Designing a nanobody against CusR

How can one small protein cover a surface that mixes greasy side chains, charges of both signs and exposed backbone? That is the problem posed by this site on CusR, a DNA-binding transcriptional activator from Pseudomonadota, where helices, strands and loops lie close together. Any polar group buried there gives up water and needs a new partner. All structures and binding outcomes here come from computation, not measurement.

Target sequence: MTRGATRITLTSKEFTLLEFFLRHQGEVLPRSLIASQVWDMNFDSDTNAIDVAVKRLRAKIDNDFEPKLIQTVRGVGYMLEVPDGR

Starting nanobody: QVQLQESGGGLVQAGGSLRLSCAASGSGFRFVFMGWYRQAPGKEREFVAGILSNGLEFYADSVKGRFTISRDNDTVYLQMNSLKPEDTAVYYCAAYPRRRSPYDETKLYWGQGTQVTVSS

This is the structural model for those sequences.
């Protein structure tokens, strides 16, 4: 069963986060890099905000779908891969 | 080398409809993302709608329920219904190709844009 026509509404920040992942598809992105590039955070920001934002994005694009696009790399950060479209 | 060519823009009265098309050519790239952005005079370019290669569709809140994105291979479409004067903008097609290697530079490719004008 394909779920290819699912419509998802993203906030501006959620889309910015998704776009950053798409630009770095297949790369493990540390939380600090995500914070600086998506939130324009300049130092000592609470990286828990990154985890919350990723959780919100996952709730929209991953939790109800397979295969998962966003992977957690424990102790490091996150990675996005979009499966081969065969 | 990826080239994106938009078509389907024009002048339409408020409440009307337009259908934009964007064809990718020149390389046989597979695209993980294709989408539409728009830029009104004096404003920054903003996301409108996008579609991933797995079929997930994404919409900005401002167009939800009025616009529908679809994709057929390397051609992406935007059906715009219930158009409002605030939808007036140059609409740009954009795409991310699938990254083939961790060392490949990945960038968003852009079309030249097509004007959409919605009169009140």
């Amino acid at each position: 069963m394909t779920r290819g026509a699912t419509r998802i509404t993203l906030t501006s920040k959620e889309f910015t986060l998704l776009e950053f992942f798409l630009r770095h598809q297949g790369e493990v992105l540390p939380r600090s890099l995500i914070a600086s590039q998506v939130w324009d955070m300049n130092f000592d920001s609470d990286t828990n905000a990154i985890d919350v934002a990723v959780k919100r994005l996952r709730a929209k694009i991953d939790n109800d779908f397979e295969p998962k696009l966003i992977q957690t790399v424990r102790g490091v950060g996150y990675m996005l891969e979009v499966p081969d479209g065969r | 080398q990826v080239q994106l060519q938009e078509s389907g823009g024009g002048l339409v009265q408020a409440g009307g409809s337009l259908r934009l098309s964007c064809a990718a050519s020149g390389s046989g790239f597979r695209f993980v993302f294709m989408g539409w952005y728009r830029q009104a005079p004096g404003k920054e370019r903003e996301f409108v709608a996008g579609i991933l290669s797995n079929g997930l569709e994404f919409y900005a809140d401002s167009v939800k329920g009025r616009f529908t994105i679809s994709r057929d291979n390397d051609t992406v479409y935007l059906q715009m219904n219930s158009l409002k004067p605030e939808d007036t903008a140059v609409y740009y097609c954009a795409a991310y190709p699938r990254r083939r290697s961790p060392y490949d530079e990945t960038k968003l490719y852009w079309g030249q844009g097509t004007q959409v004008t919605v009169s009140s």

Numbering runs sequentially along each chain, not by an antibody scheme. At the start, the nanobody's CDR2 loop runs alongside a target strand, CDR1 and the framework rest against a helix, and CDR3 reaches that helix's end and nearby loops. Every mutation is in the nanobody, and each variant is made from and compared with the current lead, initially the starting design.

1. Evaluate N54V with T106V: better binder, worse binder, or equivalent? Result: A better binder, by prediction. In CDR2, Asn54 only grazes target Leu69 and Val82, whereas Val54 lies against target Arg3 and hydrogen-bonds through its backbone to Thr2 and Arg3. The nanobody's Leu56 also gains contact with Arg3. In CDR3, Val106 rests on target Arg23 as threonine did. Valine favors extended backbone and may help engage the target's N-terminal loop, but neither mutation is tested alone. Both carry forward into the current lead.

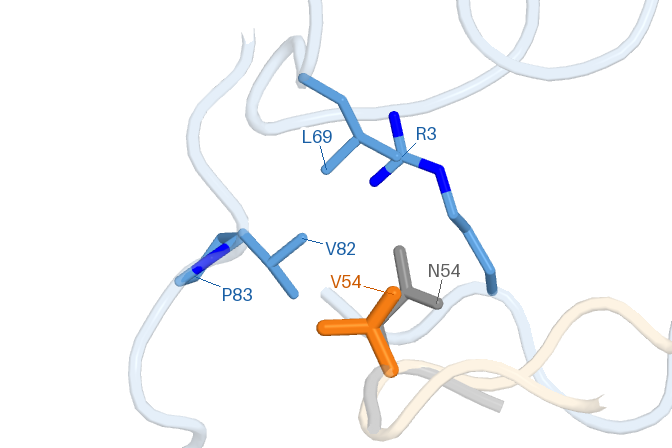
N54V near target Arg3, Leu69 and Val82, with the old side chain gray, the new one orange and target residues blue. Each close-up shows one of several predicted models, with close polar atoms joined by dashes; some don't hold up in repeat predictions, and the text doesn't count them.

2. Could L56Y boost affinity for the target? Result: No, it is predicted to reduce binding. Leu56, in CDR2, nestles among target Arg3, Thr6, Ile8, Ile61 and Phe65. Tyrosine keeps most of these and reaches Leu69, but loses Arg3, and the nanobody's Val54 loses its backbone bond to that residue too. The longer ring may push the target's N-terminal loop away.

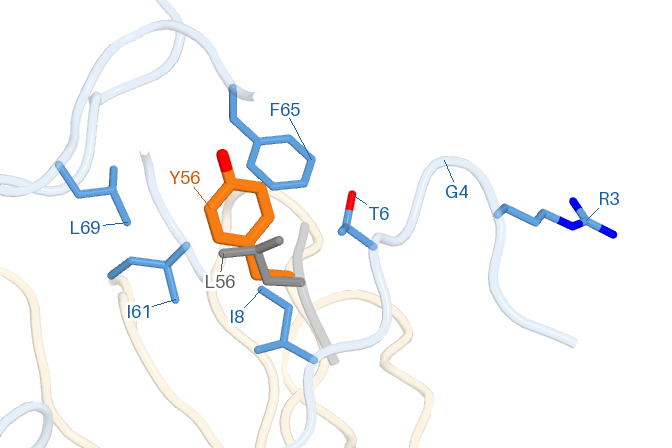
L56Y among target Arg3, Thr6, Ile8, Ile61, Phe65 and Leu69.

3. Does the nanobody bind better with L56W? Result: No, far worse in the model. Tryptophan retains leucine's contacts except target Thr6 and adds a hydrogen bond to the backbone of target Gly4. Those contacts hardly explain so large a drop, but together with tyrosine it suggests that this hydrophobic patch accommodates leucine more easily than a bulky ring.

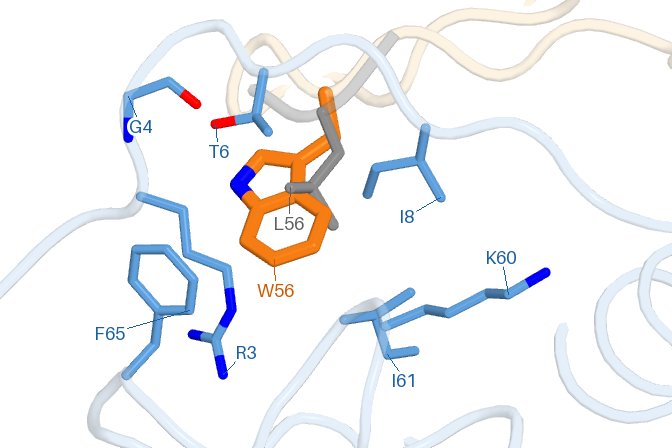
L56W among target Gly4, Thr6, Ile8, Ile61 and Phe65.

4. Does the R99N variant outperform the current lead? Result: No, it is predicted to underperform. Arg99, in CDR3, lies along target Gln25 and Glu27, hydrogen-bonding with the first and forming a salt bridge with the second. Asparagine merely brushes Gln25, probably because it lacks both the reach and the charge.

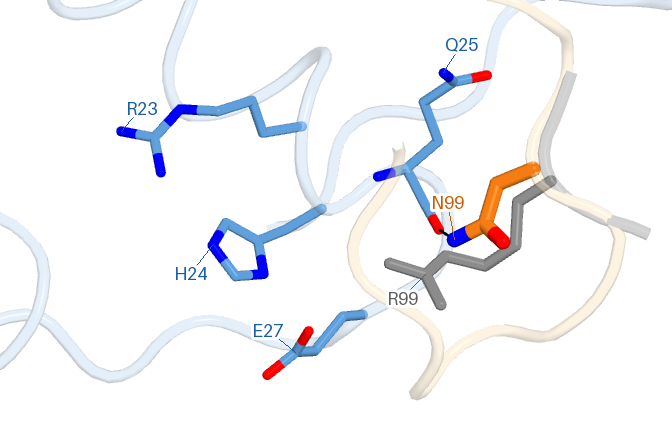
R99N beside target Gln25 and Glu27.

5. Does the V54L variant hold the target more tightly? Result: Seemingly not; its predicted grip loosens greatly. Leucine still touches target Arg3 and reaches Met1, but this CDR2 position loses its backbone bonds to Thr2 and Arg3. Greasiness alone is evidently insufficient: valine's compact shape, branched close to the main chain, may be what lets the backbones meet.

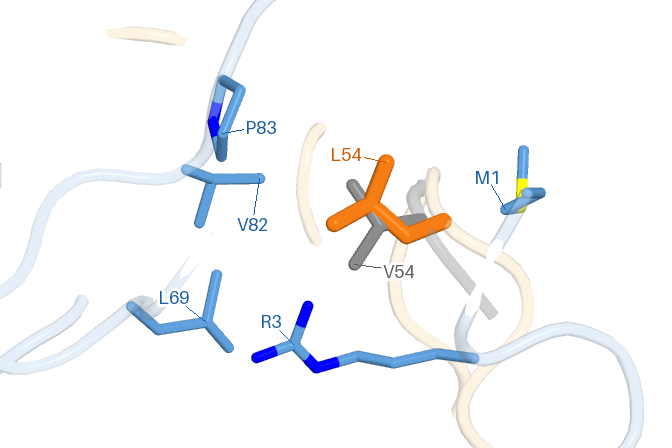
V54L near target Met1, Arg3 and Leu69.

6. Would S53R with F58S be expected to raise or lower binding? Result: Lower it, most likely by a wide margin. Both positions are in CDR2, where Ser53 skims target Val82 and Pro83, and Phe58 covers target Ile8, Leu10, Leu18 and Ile61. The variant cannot be placed reliably, so its contacts are unknown. Serine could leave the greasy patch uncovered, or arginine could crowd its neighbors.

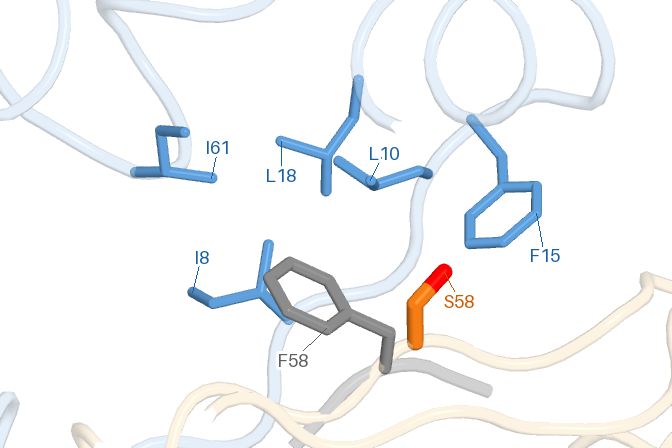
F58S with target Ile8, Leu10, Phe15, Leu18 and Ile61.

7. Evaluate L108A: better binder, worse binder, or equivalent? Result: Equivalent, as modelled. Leu108, in CDR3, hardly reaches target Glu19, and alanine makes no lasting contact. Elsewhere the nanobody gains a few contacts, including a hydrogen bond from Tyr96 to Glu19, without net benefit. This side chain appears peripheral, and the current lead stands.

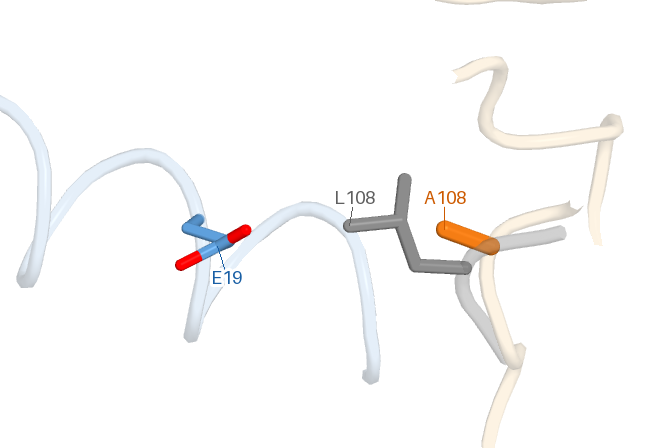
L108A near target Glu19.

8. Could G55Y with L56G boost affinity? Result: No, it is predicted to reduce binding sharply. In CDR2, Gly55 sits just within reach of target Gly4, while Leu56 occupies the patch around target Ile61 and Phe65. No trustworthy arrangement emerges for this variant. Removing leucine's hydrophobic contact and replacing a flexible glycine are both plausible causes.

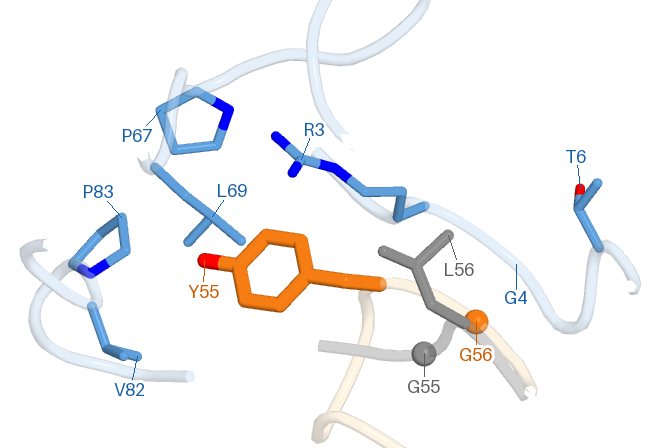
G55Y and L56G near target Arg3, Gly4, Thr6 and Leu69.

9. Does the nanobody bind better with L52I and Y96F? Result: No, worse by prediction. Leu52, in CDR2, leans on target Leu22; isoleucine gives that up and only grazes Leu69, while the nanobody's Leu56 leaves target Phe65. In CDR3, Phe96 keeps tyrosine's contacts with target Glu19, Leu22 and Arg23. The altered branching at 52 is the likelier cause, though this pair cannot establish it.

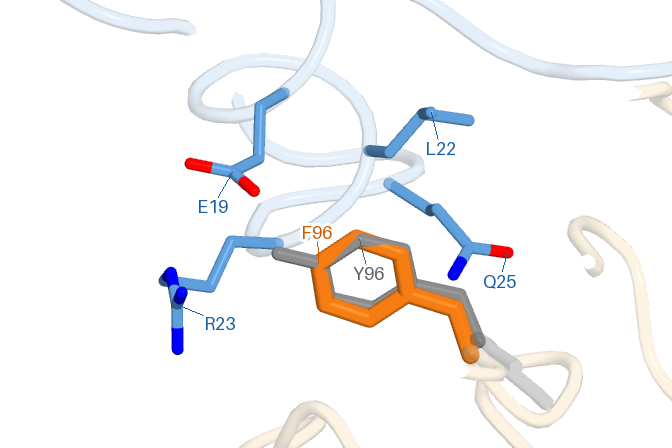
Y96F against target Glu19, Leu22 and Arg23.

10. Does the P97V variant outperform the current lead? Result: No, it underperforms in the model. Either residue at this CDR3 position hydrogen-bonds through its backbone to target Gln25, so the contacts offer no explanation. Proline's ring restricts the backbone and may hold the loop in a useful shape.

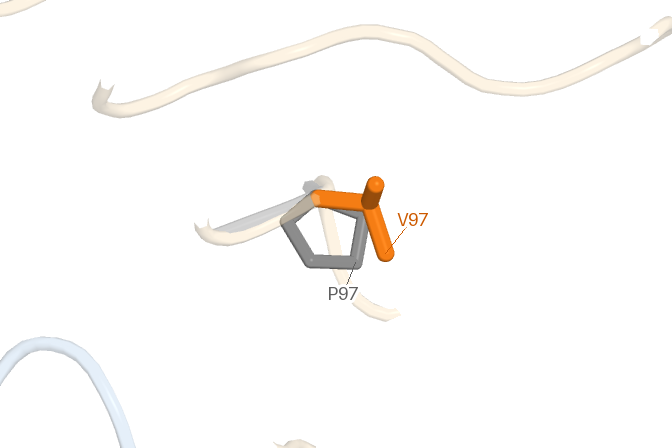
P97V, with no target residue close enough to be drawn.

11. Does the variant with F58W and R98S hold on more tightly? Result: Seemingly not; its computed grip is much looser. Trp58 trades target Ile61 for Phe15, while the nanobody's Phe33 loses Phe15 and its Leu56 loses target Thr6 and Phe65. In CDR3, Ser98 hydrogen-bonds to target Asp84 in place of arginine's bonds to the backbone of Val82 and Pro83. The large ring may displace its neighbors, but either mutation could be responsible.

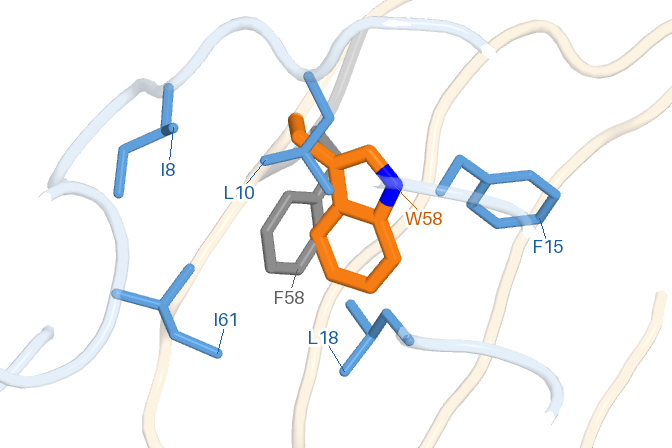
F58W among target Ile8, Leu10, Phe15, Leu18 and Ile61.

12. Would F58Y with P97R be expected to raise or lower binding? Result: Lower it, most likely. Tyr58 touches the same target residues as phenylalanine, and Arg97 keeps the backbone bond to target Gln25. The nanobody gains backbone bonds to target Arg7 and Leu10, but its Val54 loses the one to Arg3. A hydroxyl in greasy surroundings could be costly, although P97V suggests that losing proline may suffice.

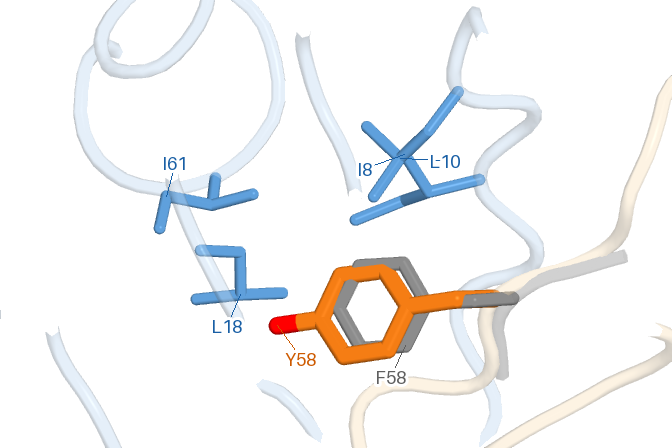
F58Y among target Ile8, Leu10, Leu18 and Ile61.

13. Evaluate G55F: better binder, worse binder, or equivalent? Result: A worse binder, by prediction. Glycine scarcely meets target Gly4, whereas Phe55 reaches target Phe65 and Arg86 and pairs backbones with Thr6. However, the nanobody's Val54 loses its backbone bond to target Arg3, and its Leu56 loses contact with the same residue. As with G55Y, a ring here may distort the CDR2 turn.

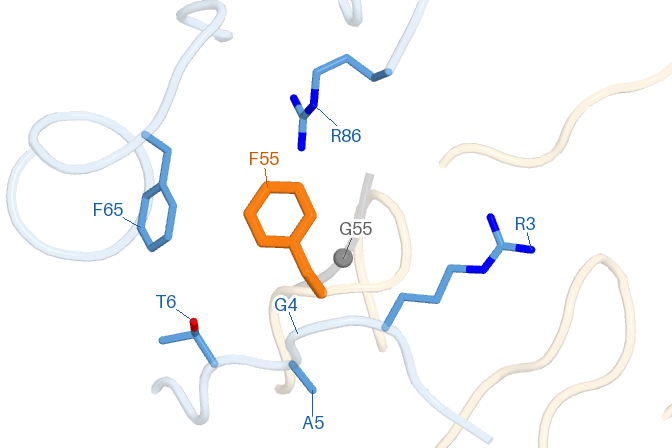
G55F near target Arg3, Gly4, Thr6, Phe65 and Arg86.

14. Could F33A with V54S boost affinity? Result: No, predicted binding falls. Phe33, in CDR1, spans Phe15 and Leu22 on the target helix, while alanine retains only Leu22. Ser54 has no persistent contact, forfeiting valine's hold on target Thr2 and Arg3, and the nanobody's Phe58 shifts from target Ile61 to Phe15. Both mutations remove nonpolar surface, and their effects cannot be separated.

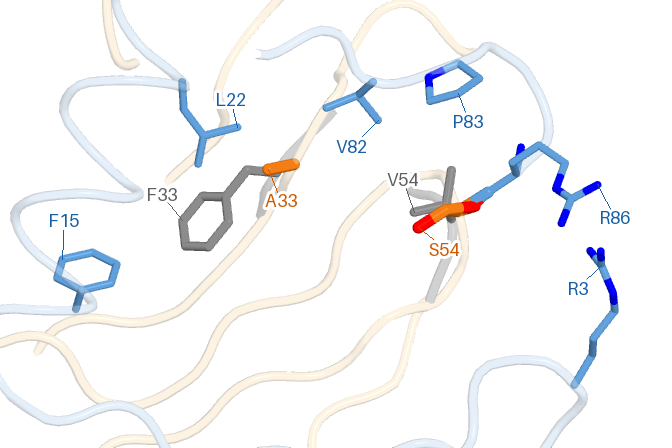
F33A and V54S with target Arg3, Phe15, Leu22 and Val82.

15. Does the nanobody bind better with F58L? Result: Yes, better in the model. Leucine keeps Ile8 and Leu10 on the target strand but gives up Leu18 and Ile61. Nearby, the nanobody's Tyr59 regains a backbone bond to Leu10, and its framework Asp61 meets target Thr9. A smaller side chain that remains hydrophobic may let the strands settle together. The Tyr59 bond also appears in poorer variants, so it cannot be the whole explanation. F58L joins N54V and T106V in the current lead.

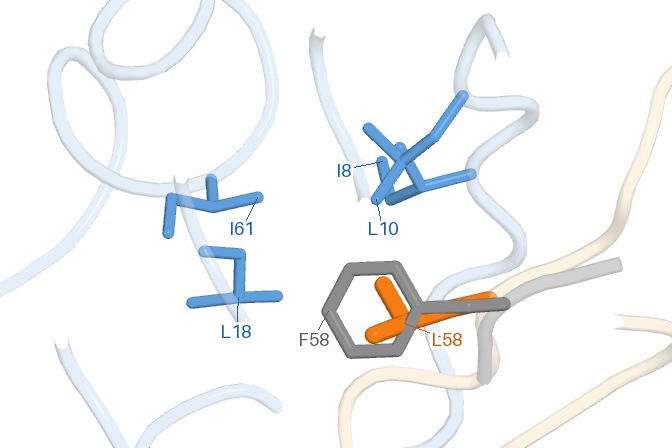
F58L among target Ile8, Leu10, Leu18 and Ile61.

16. Does the D104E variant outperform the current lead? Result: No, they are predicted to perform alike. Neither acid at this CDR3 position stays in touch with the target, so lengthening the side chain while keeping its charge probably has little to affect. The mutation is not kept.

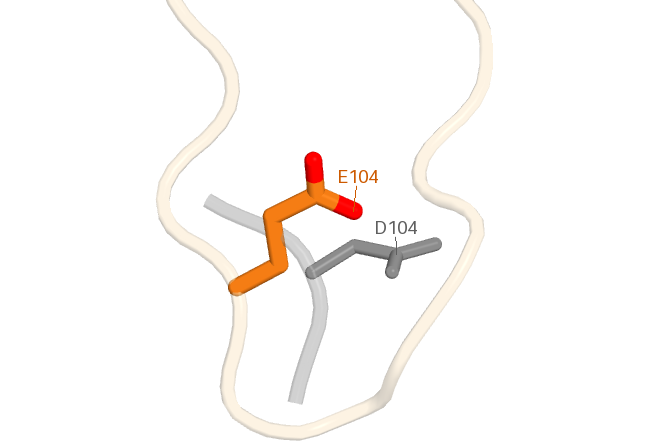
D104E, with no target residue near enough to appear.

17. Does the Y96N variant hold on more tightly? Result: Seemingly not; its modelled grip stays similar. In the current lead, Tyr96 rests on target Glu19, Leu22 and Arg23 and hydrogen-bonds to Glu19. Asparagine instead bonds to the backbone of Leu22, and the nanobody shifts. Its Phe33 and Tyr37 leave target Phe15, while Phe33 finds Arg23 and Phe47 finds Glu19. The new contacts may offset those lost, and Tyr96 stays.

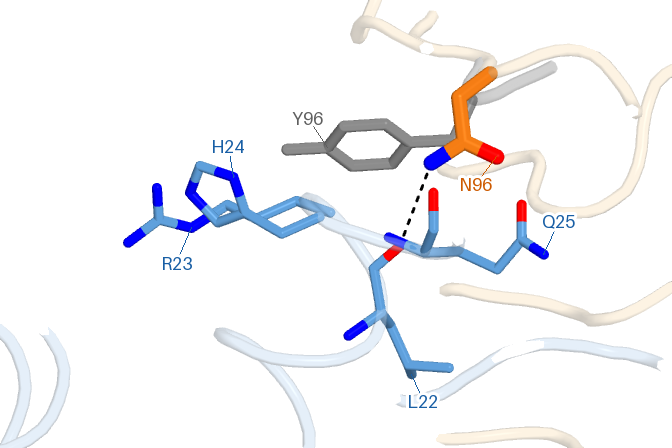
Y96N near target Leu22, Arg23 and Gln25, with the old binder laid onto the new pose.

18. Would Y96F with L108K be expected to raise or lower binding? Result: Neither; it would likely stay level. Phe96 keeps the ring contacts but cannot hydrogen-bond to target Glu19. Lys108 forms a salt bridge with that glutamate, which leucine only skimmed. One polar link may replace the other, or both may be worth little where water competes for them. Neither mutation is kept.

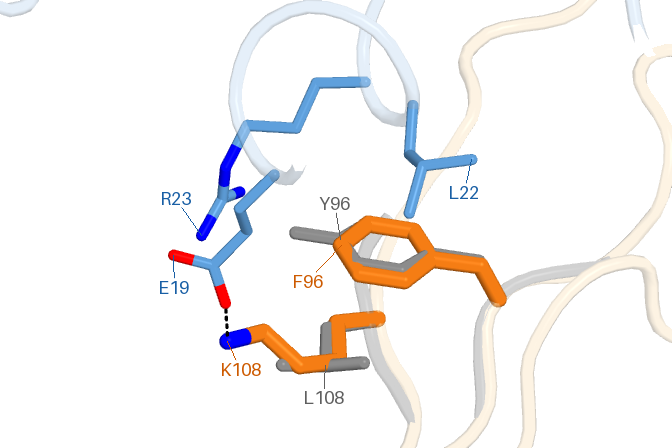
Y96F and L108K beside target Glu19, Leu22 and Arg23.

19. Evaluate Y96F with R98K: better binder, worse binder, or equivalent? Result: Equivalent, by prediction. Phe96 again lacks the bond to target Glu19. Like arginine, Lys98 touches target Asp84 and bonds to the backbone of Val82, but it exchanges the Pro83 bond for a salt bridge with Glu81. Either long cation seems to suit this acidic stretch. Y96F has now appeared in two neutral pairs, which points toward L52I as the cause of the earlier loss. The current lead is unchanged.

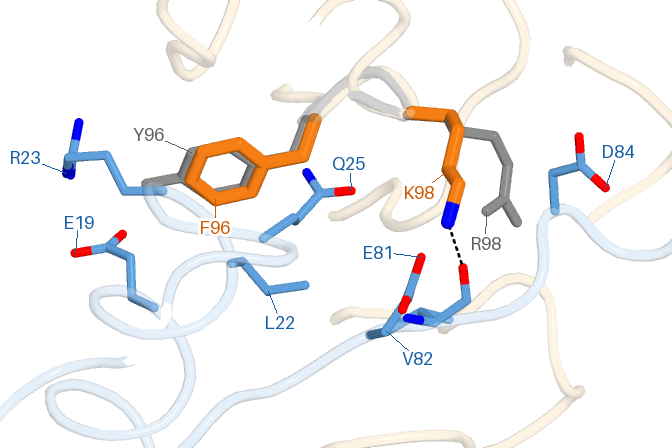
Y96F and R98K with target Glu19, Arg23, Glu81, Val82 and Asp84.

The best design overall is the variant from trial 15, carrying N54V, F58L and T106V. It is predicted to bind far better than the starting nanobody, with moderate confidence in the modelled interface.

Final sequence: QVQLQESGGGLVQAGGSLRLSCAASGSGFRFVFMGWYRQAPGKEREFVAGILSVGLELYADSVKGRFTISRDNDTVYLQMNSLKPEDTAVYYCAAYPRRRSPYDEVKLYWGQGTQVTVSS

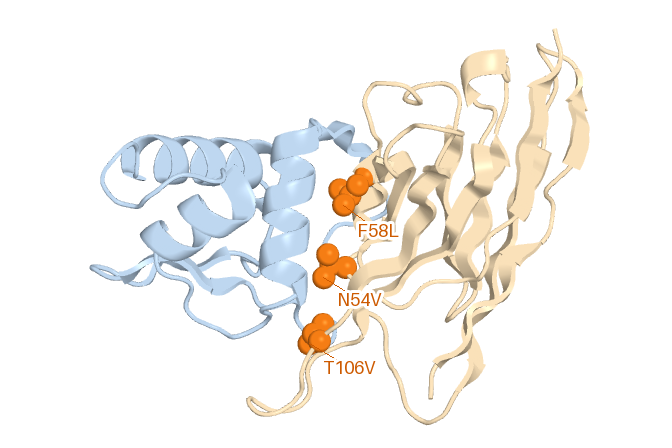
The whole final complex, with the target pale blue, the binder pale orange and side chains that differ from the start as orange spheres.

What does CusR want from a binder? The predictions favor a CDR2 that pairs its backbone with the target's N-terminal loop and strand while presenting modestly sized hydrophobic side chains. That means valine at nanobody position 54 against target Arg3, leucine at 56 against Ile61 and Phe65, and leucine at 58 against Ile8 and Leu10, with glycine kept at 55. The nanobody's Glu57 and Tyr59, never varied, extend the pairing, and Glu57 forms a salt bridge with target Arg7.

On the target helix, the favored design covers Phe15 with nanobody Phe33, Tyr37 and Phe47, and Leu22 with Phe33 and Leu52, though none of these is varied alone. In CDR3, the predictions favor proline at 97, a long cation at 98 near target Val82 and Asp84, and arginine at 99 for target Gln25 and Glu27. Positions 96, 104 and 108 appear tolerant of the changes tried.

The predictions argue against rings at 55 or 56, leucine at 54 and a short neutral residue at 99. Paired mutations also cast doubt on serine at 54 and on serine or larger rings at 58. Above all, they discourage adding bulk to CDR2 for the sake of new contacts when doing so disturbs its backbone pairing with the target.